The starting design is a 93-residue minibinder that lays its first helix across HpaR, the homoprotocatechuate degradation operon regulator from Bordetella genomosp. 13, with its second and fourth helices adding contacts. All structures and changes in binding described here are computed predictions, not laboratory measurements.

Target sequence: MREGLRAFSRSLPMTLLRAREAVMGRFRVILRDHGLTEQQWRVLRALNASSEPMRASELSDRTFISMPSLSRLLKTLEARGAIERAAHQDDLRVAQLSISKGGKDLVAIVGPLTEDTYGEITALVGAEELEQLQRLLNHVTASLGLPR

Starting binder: GKQKELLYEFLYFSFDLQNLMDKKGHEAFAEELDQMADKIDKTKFASLEDLKNAVRGVIKSLEEFASKDSVNEEVKERIAFAVEMLNQKIASL

Predicted starting complex, target first:
């Protein structure tokens, strides 16, 4: 037995990464059919949930997407007409962003389908098991804190 | 179809890696990866095999980057995972 090292299959970061992929793989099917990546969907969801235009830095914080990565993703969403910028948008960090009518239409179509996917995941994993898992994951985050 | 299936899995992992690389001080390679992914996203491939080969090219670039001692360990681990998933997808199609 090798001392000091946990078996790779019992690595918590690897376990979390594989579980995340199992869940994400299910949503990817629905999102792909509507020309969306998960990260694009995450941004649209965050903007749709806000009643006010949002600074890119706030969107970065809420979505856990770095400013350079967000800048690249926002160009794609803007080009497809899913989001809007306030006038005089020369610097991303001062831009005010909001979901457009086109983006709202996408959310109205895709949202119910993602809820169906949540239902499928729940049926496969178990409602009690998922509730317990979420509680434990929240506890882990509260205990360890998010990195600065 | 099968091209869309591979494309969107690739785009997901590419962006996930770019985001981590930006946070871990590898912004120059994140930009290179973005350019490679954008080229693939905007290309109309004549066949699934052509798309597979384009994705394999990016996998090679990722593996070469990850082989450098200067690369952050979490980035290396995440690249290995993404490469594993992409190779499995390529093989399944």
């Amino acid at each position: 037995m090798r001392e000091g090292l946990r078996a790779f299959s019992r690595s918590l970061p690897m376990t979390l990464l594989r579980a995340r992929e199992a869940v994400m793989g299910r949503f990817r099917v629905i999102l792909r059919d509507h020309g969306l990546t998960e990260q694009q969907w995450r941004v649209l969801r965050a903007l749709n949930a806000s009643s006010e235009p949002m600074r890119a830095s706030e969107l970065s914080d809420r979505t856990f997407i770095s400013m350079p990565s967000l800048s690249r993703l926002l160009k794609t969403l803007e080009a497809r007409g899913a989001i809007e910028r306030a006038a005089h948008q020369d610097d991303l960090r001062v831009a005010q962003l909001s979901i457009s009518k086109g983006g709202k239409d996408l959310v109205a179509i895709v949202g119910p389908l993602t809820e169906d996917t949540y239902g499928e995941i729940t049926a496969l994993v178990g409602a009690e098991e998922l509730e317990q898992l979420q509680r434990l994951l929240n506890h882990v985050t509260a205990s360890l804190g998010l990195p600065r | 179809g099968k091209q869309k299936e591979l494309l969107y899995e690739f785009l997901y992992f590419s962006f996930d890696l770019q985001n981590l690389m930006d946070k871990k001080g590898h912004e120059a390679f994140a930009e290179e990866l973005d350019q490679m992914a954008d080229k693939i996203d905007k290309t109309k491939f004549a066949s699934l095999e052509d798309l597979k080969n384009a994705v394999r090219g990016v996998i090679k670039s990722l593996e070469e980057f990850a082989s450098k001692d200067s690369v952050n360990e979490e980035v290396k681990e995440r690249i290995a995972f993404a490469v594993e998933m992409l190779n499995q997808k390529i093989a399944s199609l």

Along binder helix 1, K4, E5 and Y8 rest on target R32. Binder Y12 and F15 meet the surface around target Q39, while binder N19, D22 and K23 reach the stretch from target F64 to R72. Helix 2 of the binder brings D34 to target R72, and helix 4 sets R78, F81 and M85 against the target helix bearing L17 and E21.

## Step 1: F81L

What does leucine do in place of the binder's F81? F81L is predicted to be very harmful. The phenylalanine, on helix 4, lies against target L17, R18 and E21, and with leucine the binder has no reliable placement. A smaller, branched side chain may be unable to cover that surface as a flat ring does.

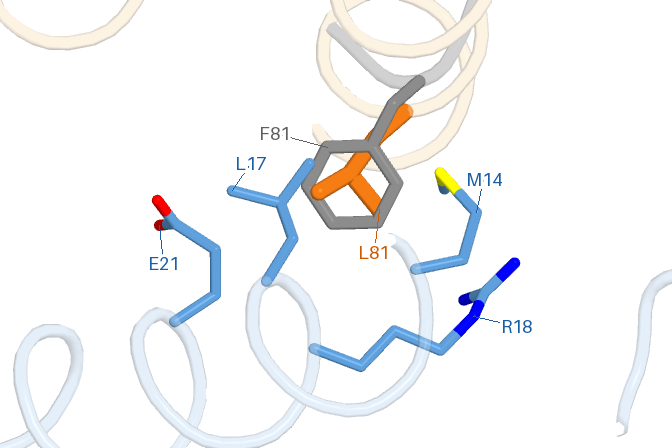
Binder swap F81L, with the old side chain in gray, the new one in orange and target M14, L17, R18 and E21 in blue. Throughout, dashed lines are the polar contacts of just the one model drawn; a bond that most other predictions lack is treated as absent in the text.

## Step 2: F81H

Can histidine serve at the same position? F81H is also predicted to do great harm, and no convincing complex emerges. Histidine keeps a flat ring, but it is smaller and more polar, which probably suits target L17 and the carbon stems of R18 and E21 less well.

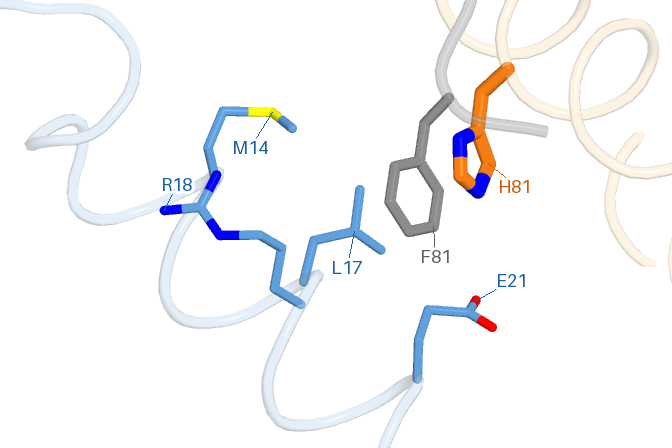
Binder swap F81H beside target M14, L17, R18 and E21.

## Step 3: D34Y

How does tyrosine fare at the binder's D34, on helix 2? The prediction for D34Y is harmful. Tyrosine still leans on target R72 but loses the aspartate's salt bridge to it. New contacts elsewhere, including a hydrogen bond from binder Y12 to target E21, apparently do not make up for that charge pair.

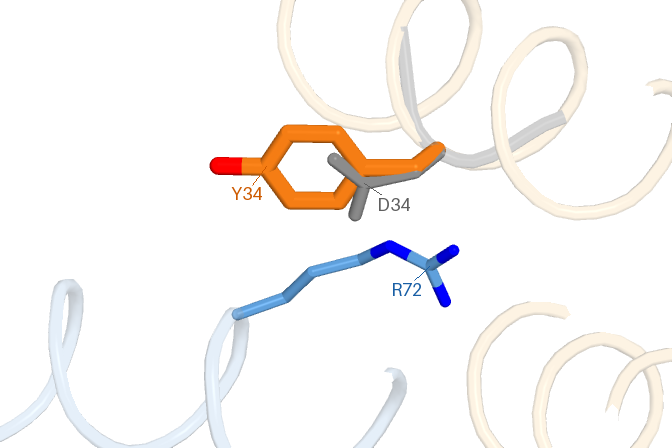
Binder swap D34Y next to target R72.

## Step 4: F81Y

What if the binder's F81 gains a hydroxyl? F81Y comes out as strongly harmful in the prediction. The ring that covered target L17, R18 and E21 is still there, yet the binder's position becomes uncertain. The hydroxyl may lack room or a hydrogen-bonding partner.

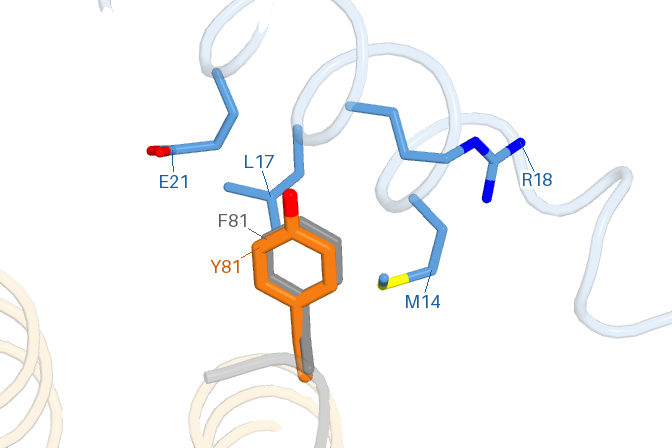
Binder swap F81Y with target M14, L17, R18 and E21.

## Step 5: Y12W

Does tryptophan suit the place of the binder's Y12? Y12W is predicted to be very harmful. This helix 1 tyrosine nestles among target M24, R28, E38 and Q39, with a hydrogen bond to R20 and a backbone hydrogen bond to Q39. Tryptophan yields no dependable arrangement, perhaps because its double ring is too bulky for those surroundings.

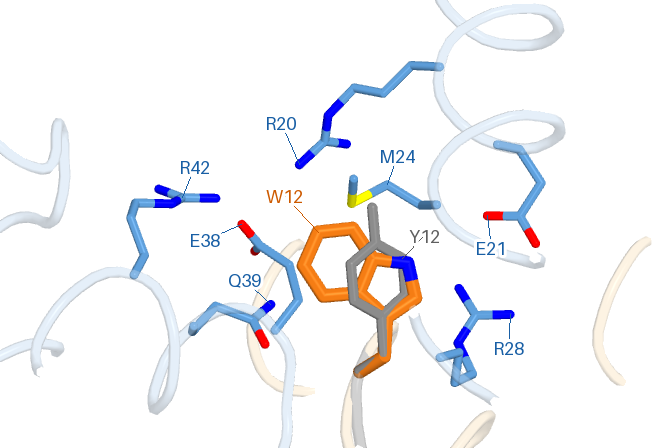
Binder swap Y12W, laid onto the earlier design's pose, among target R20, M24, R28, E38 and Q39.

## Step 6: N19Q

What comes of lengthening the binder's N19 by one carbon? Considerable harm is predicted for N19Q. The asparagine, on helix 1, hydrogen-bonds to the backbone of target F64 and S66 and to the S66 side chain, while touching I65 and S69. Glutamine keeps only the F64 and I65 contacts, and binder K23 loses its own bond to the target F64 backbone. The longer amide seems to fit this loop poorly.

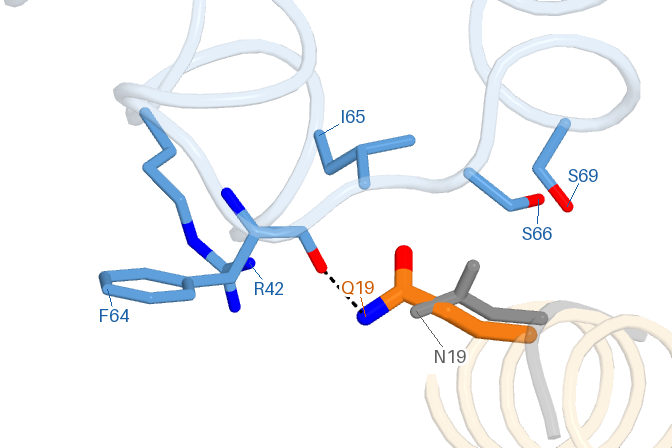
Binder swap N19Q near target F64, I65, S66 and S69.

## Step 7: F13I

Can isoleucine stand in for the binder's F13? F13I is predicted to be highly harmful, leaving the complex ill defined. The phenylalanine on helix 1 rests only against target E21, so its contacts hardly explain an effect this large. The ring might also support the binder's own fold.

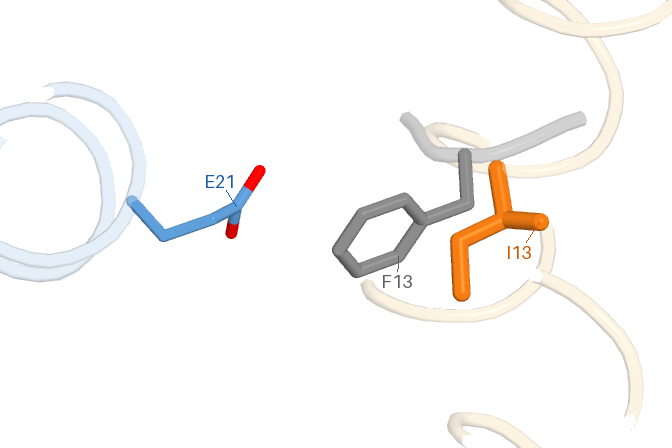
Binder swap F13I beside target E21.

## Step 8: E5Q

What happens when the binder's E5 loses its charge? E5Q is predicted to be harmful. Near the start of helix 1, glutamate lies against target R32, whereas glutamine only grazes it, and binder F13 also parts from target E21. Attraction to the arginine may help seat this end of the helix, even without a salt bridge.

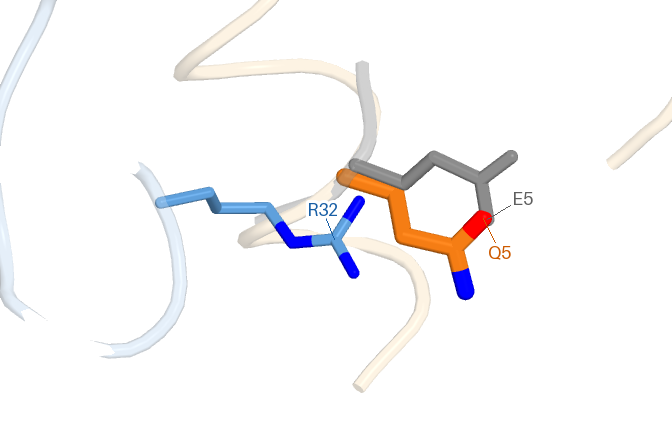
Binder swap E5Q next to target R32.

## Step 9: N19F

How does an aromatic ring do at the binder's N19? The computed effect of N19F is very harmful, with no trustworthy placement on the target. Phenylalanine cannot reproduce the amide's hydrogen bonds to target F64 and S66, and it is probably too large for the space beside that loop.

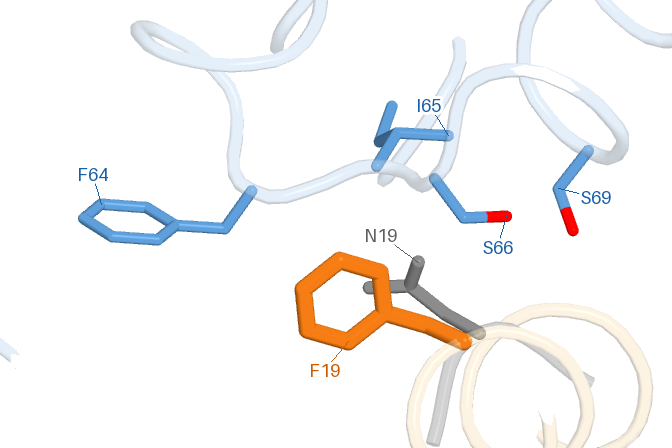
Binder swap N19F with target F64, I65, S66 and S69.

## Step 10: D22N

Is an amide interchangeable with the acid at the binder's D22? D22N is predicted to be severely harmful. This helix 1 aspartate hydrogen-bonds to target S66 and S69, including the S69 backbone, touches P68 and forms a salt bridge with R72. Asparagine has nearly the same shape but gives no clear binding arrangement, suggesting that the negative charge matters.

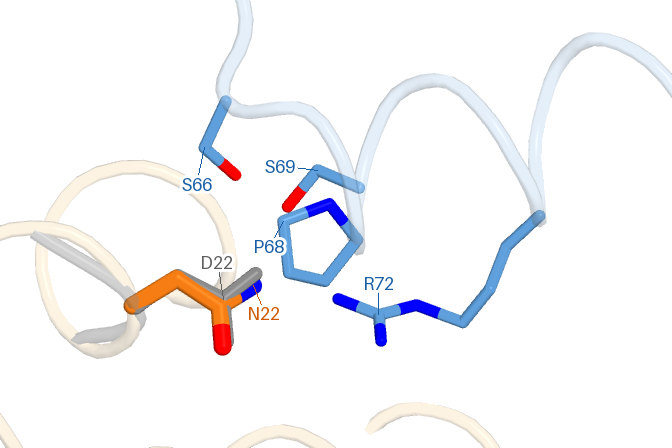
Binder swap D22N, laid onto the earlier design's pose, with target S66, P68, S69 and R72.

## Step 11: L11Q

What does glutamine do at the binder's L11? L11Q is predicted to do substantial harm, and the binder can no longer be placed with confidence. The leucine only brushes target T37, which explains little. It may instead help hold helix 1 against the rest of the binder, a role ill suited to a polar side chain.

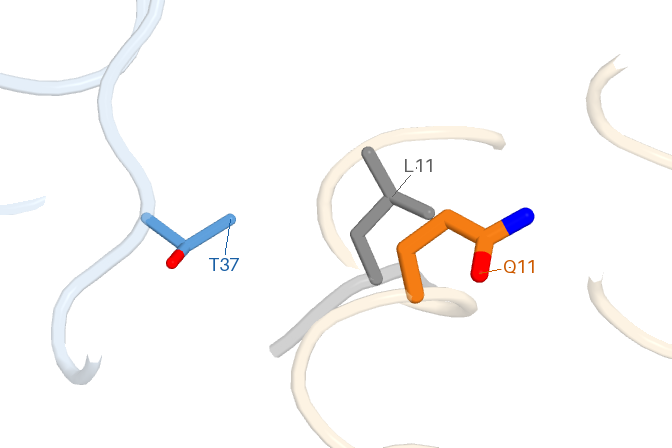
Binder swap L11Q near target T37.

## Step 12: M85W

What follows from a larger side chain at the binder's M85, on helix 4? The prediction for M85W is very harmful. Tryptophan touches target E21 as methionine does, but other contacts shift. Binder Y12 trades target M24 for E21, binder F81 reaches target M14, and binder D16 loses its salt bridge to target R20. The added bulk may push the interface into a poorer fit.

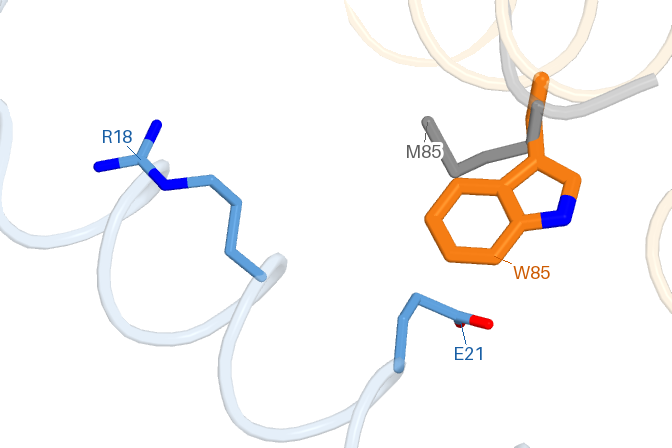
Binder swap M85W beside target R18 and E21.

## Step 13: L11T

Does threonine suit the binder's position 11? L11T is predicted to be very harmful and leaves the docking uncertain. Again, leucine's faint contact with target T37 cannot account for this. Threonine and glutamine are both more polar than leucine, consistent with a need for hydrophobic packing within the binder.

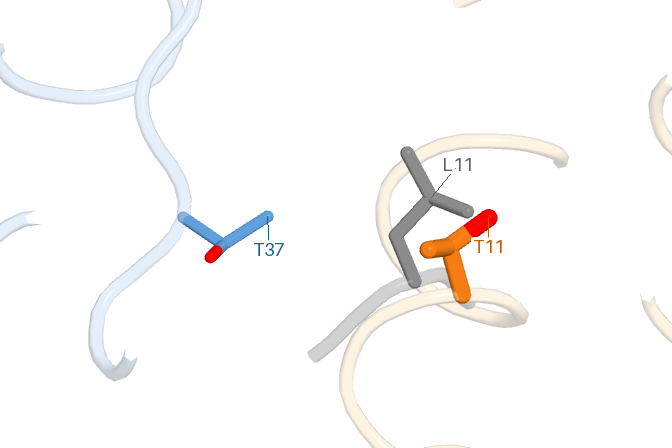
Binder swap L11T near target T37.

## Step 14: F15Q

What if glutamine replaces the binder's F15, on helix 1? F15Q is predicted to be helpful, and it is carried forward in the best design so far. Phenylalanine lies against target Q39, I65, S69 and L73. Of these, glutamine keeps only L73, but it now touches and hydrogen-bonds to target T37. Meanwhile, binder Y12 loses its contacts with target R20 and Q39. The new hydrogen bond may outweigh these losses on a partly polar surface.

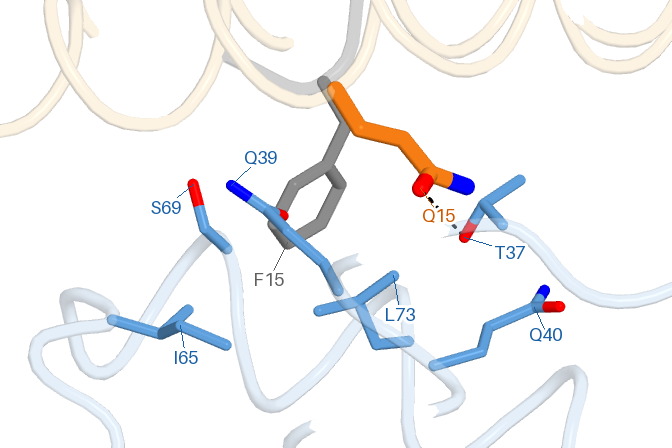
Binder swap F15Q among target T37, Q39, I65, S69 and L73.

## Step 15: F81D

With Q15 in place, how does the binder fare with an acid at position 81? F81D is predicted to be strongly harmful relative to the best design so far, and no credible complex results. Aspartate could in principle pair with target R18, but it gives up the ring's packing on target L17 and may be repelled by E21. The binder keeps F81.

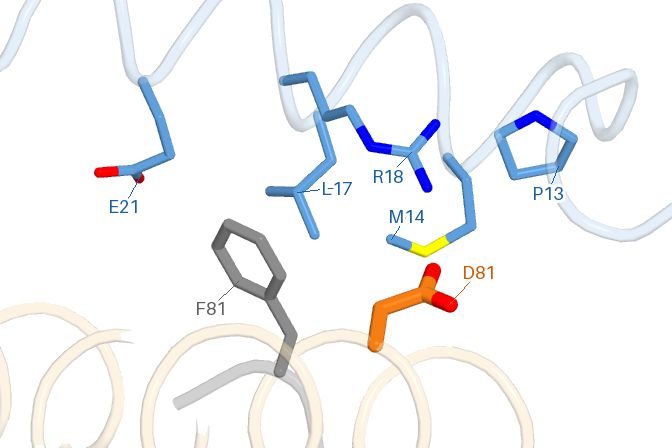
Binder swap F81D with target M14, L17, R18 and E21.

## Step 16: N19D

What does an acid do at the binder's N19, again alongside Q15? N19D is predicted to be helpful and joins F15Q in the best design so far. Aspartate gives up the hydrogen bond to the target F64 backbone but retains the contacts with I65, S66 and S69. Binder Y12 regains its packing and backbone hydrogen bond with target Q39, which binder Q15 now touches too. Aspartate preserves asparagine's short reach, and its charge plausibly suits the hydrogen-bond donors of target S66.

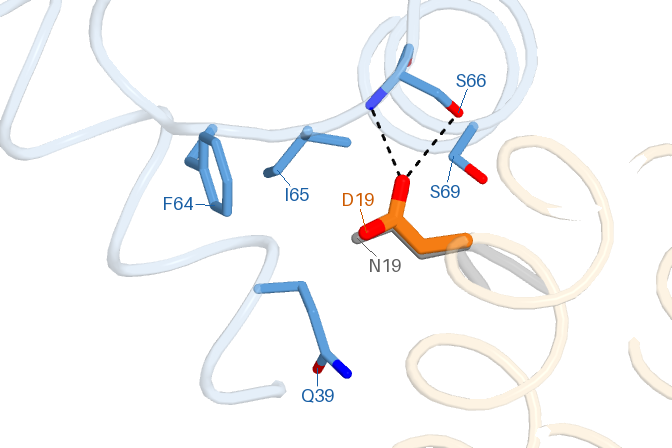
Binder swap N19D among target Q39, F64, I65, S66 and S69.

## The resulting design

The best design overall carries F15Q and N19D. Its predicted binding is far better than that of the starting design, and its interface is modelled with confidence.

Final binder: GKQKELLYEFLYFSQDLQDLMDKKGHEAFAEELDQMADKIDKTKFASLEDLKNAVRGVIKSLEEFASKDSVNEEVKERIAFAVEMLNQKIASL

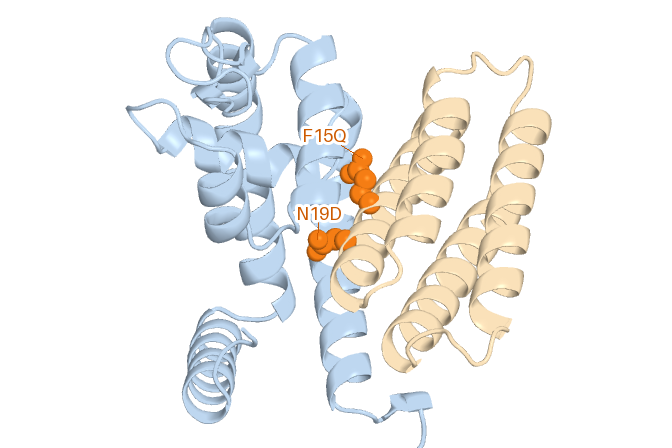
The whole final complex, with the target in pale blue, the binder in pale orange and the side chains changed by F15Q and N19D as orange spheres.

## What HpaR wants from a binder

The predictions favor a helix that presents short acids to target S66 and S69, with binder D19 fitting the loop and D22 also pairing with target R72. They prefer glutamine to phenylalanine at binder position 15, within hydrogen-bonding reach of target T37. Acids also meet the target's arginines elsewhere: binder E5 and D34 outperform their neutral replacements, while binder E9 and D16, both untested, form modelled salt bridges with target R28 and R20 respectively.

For packing, the predictions favor keeping binder Y12 against target M24, R28, E38 and Q39, and binder F81 over target L17, R18 and E21, along with the binder's L11, F13 and M85. On the binder, they argue against extra bulk at positions 12, 19 and 85, polar residues at 11, loss of charge at 22, and smaller or more polar substitutes for the phenylalanine at 81.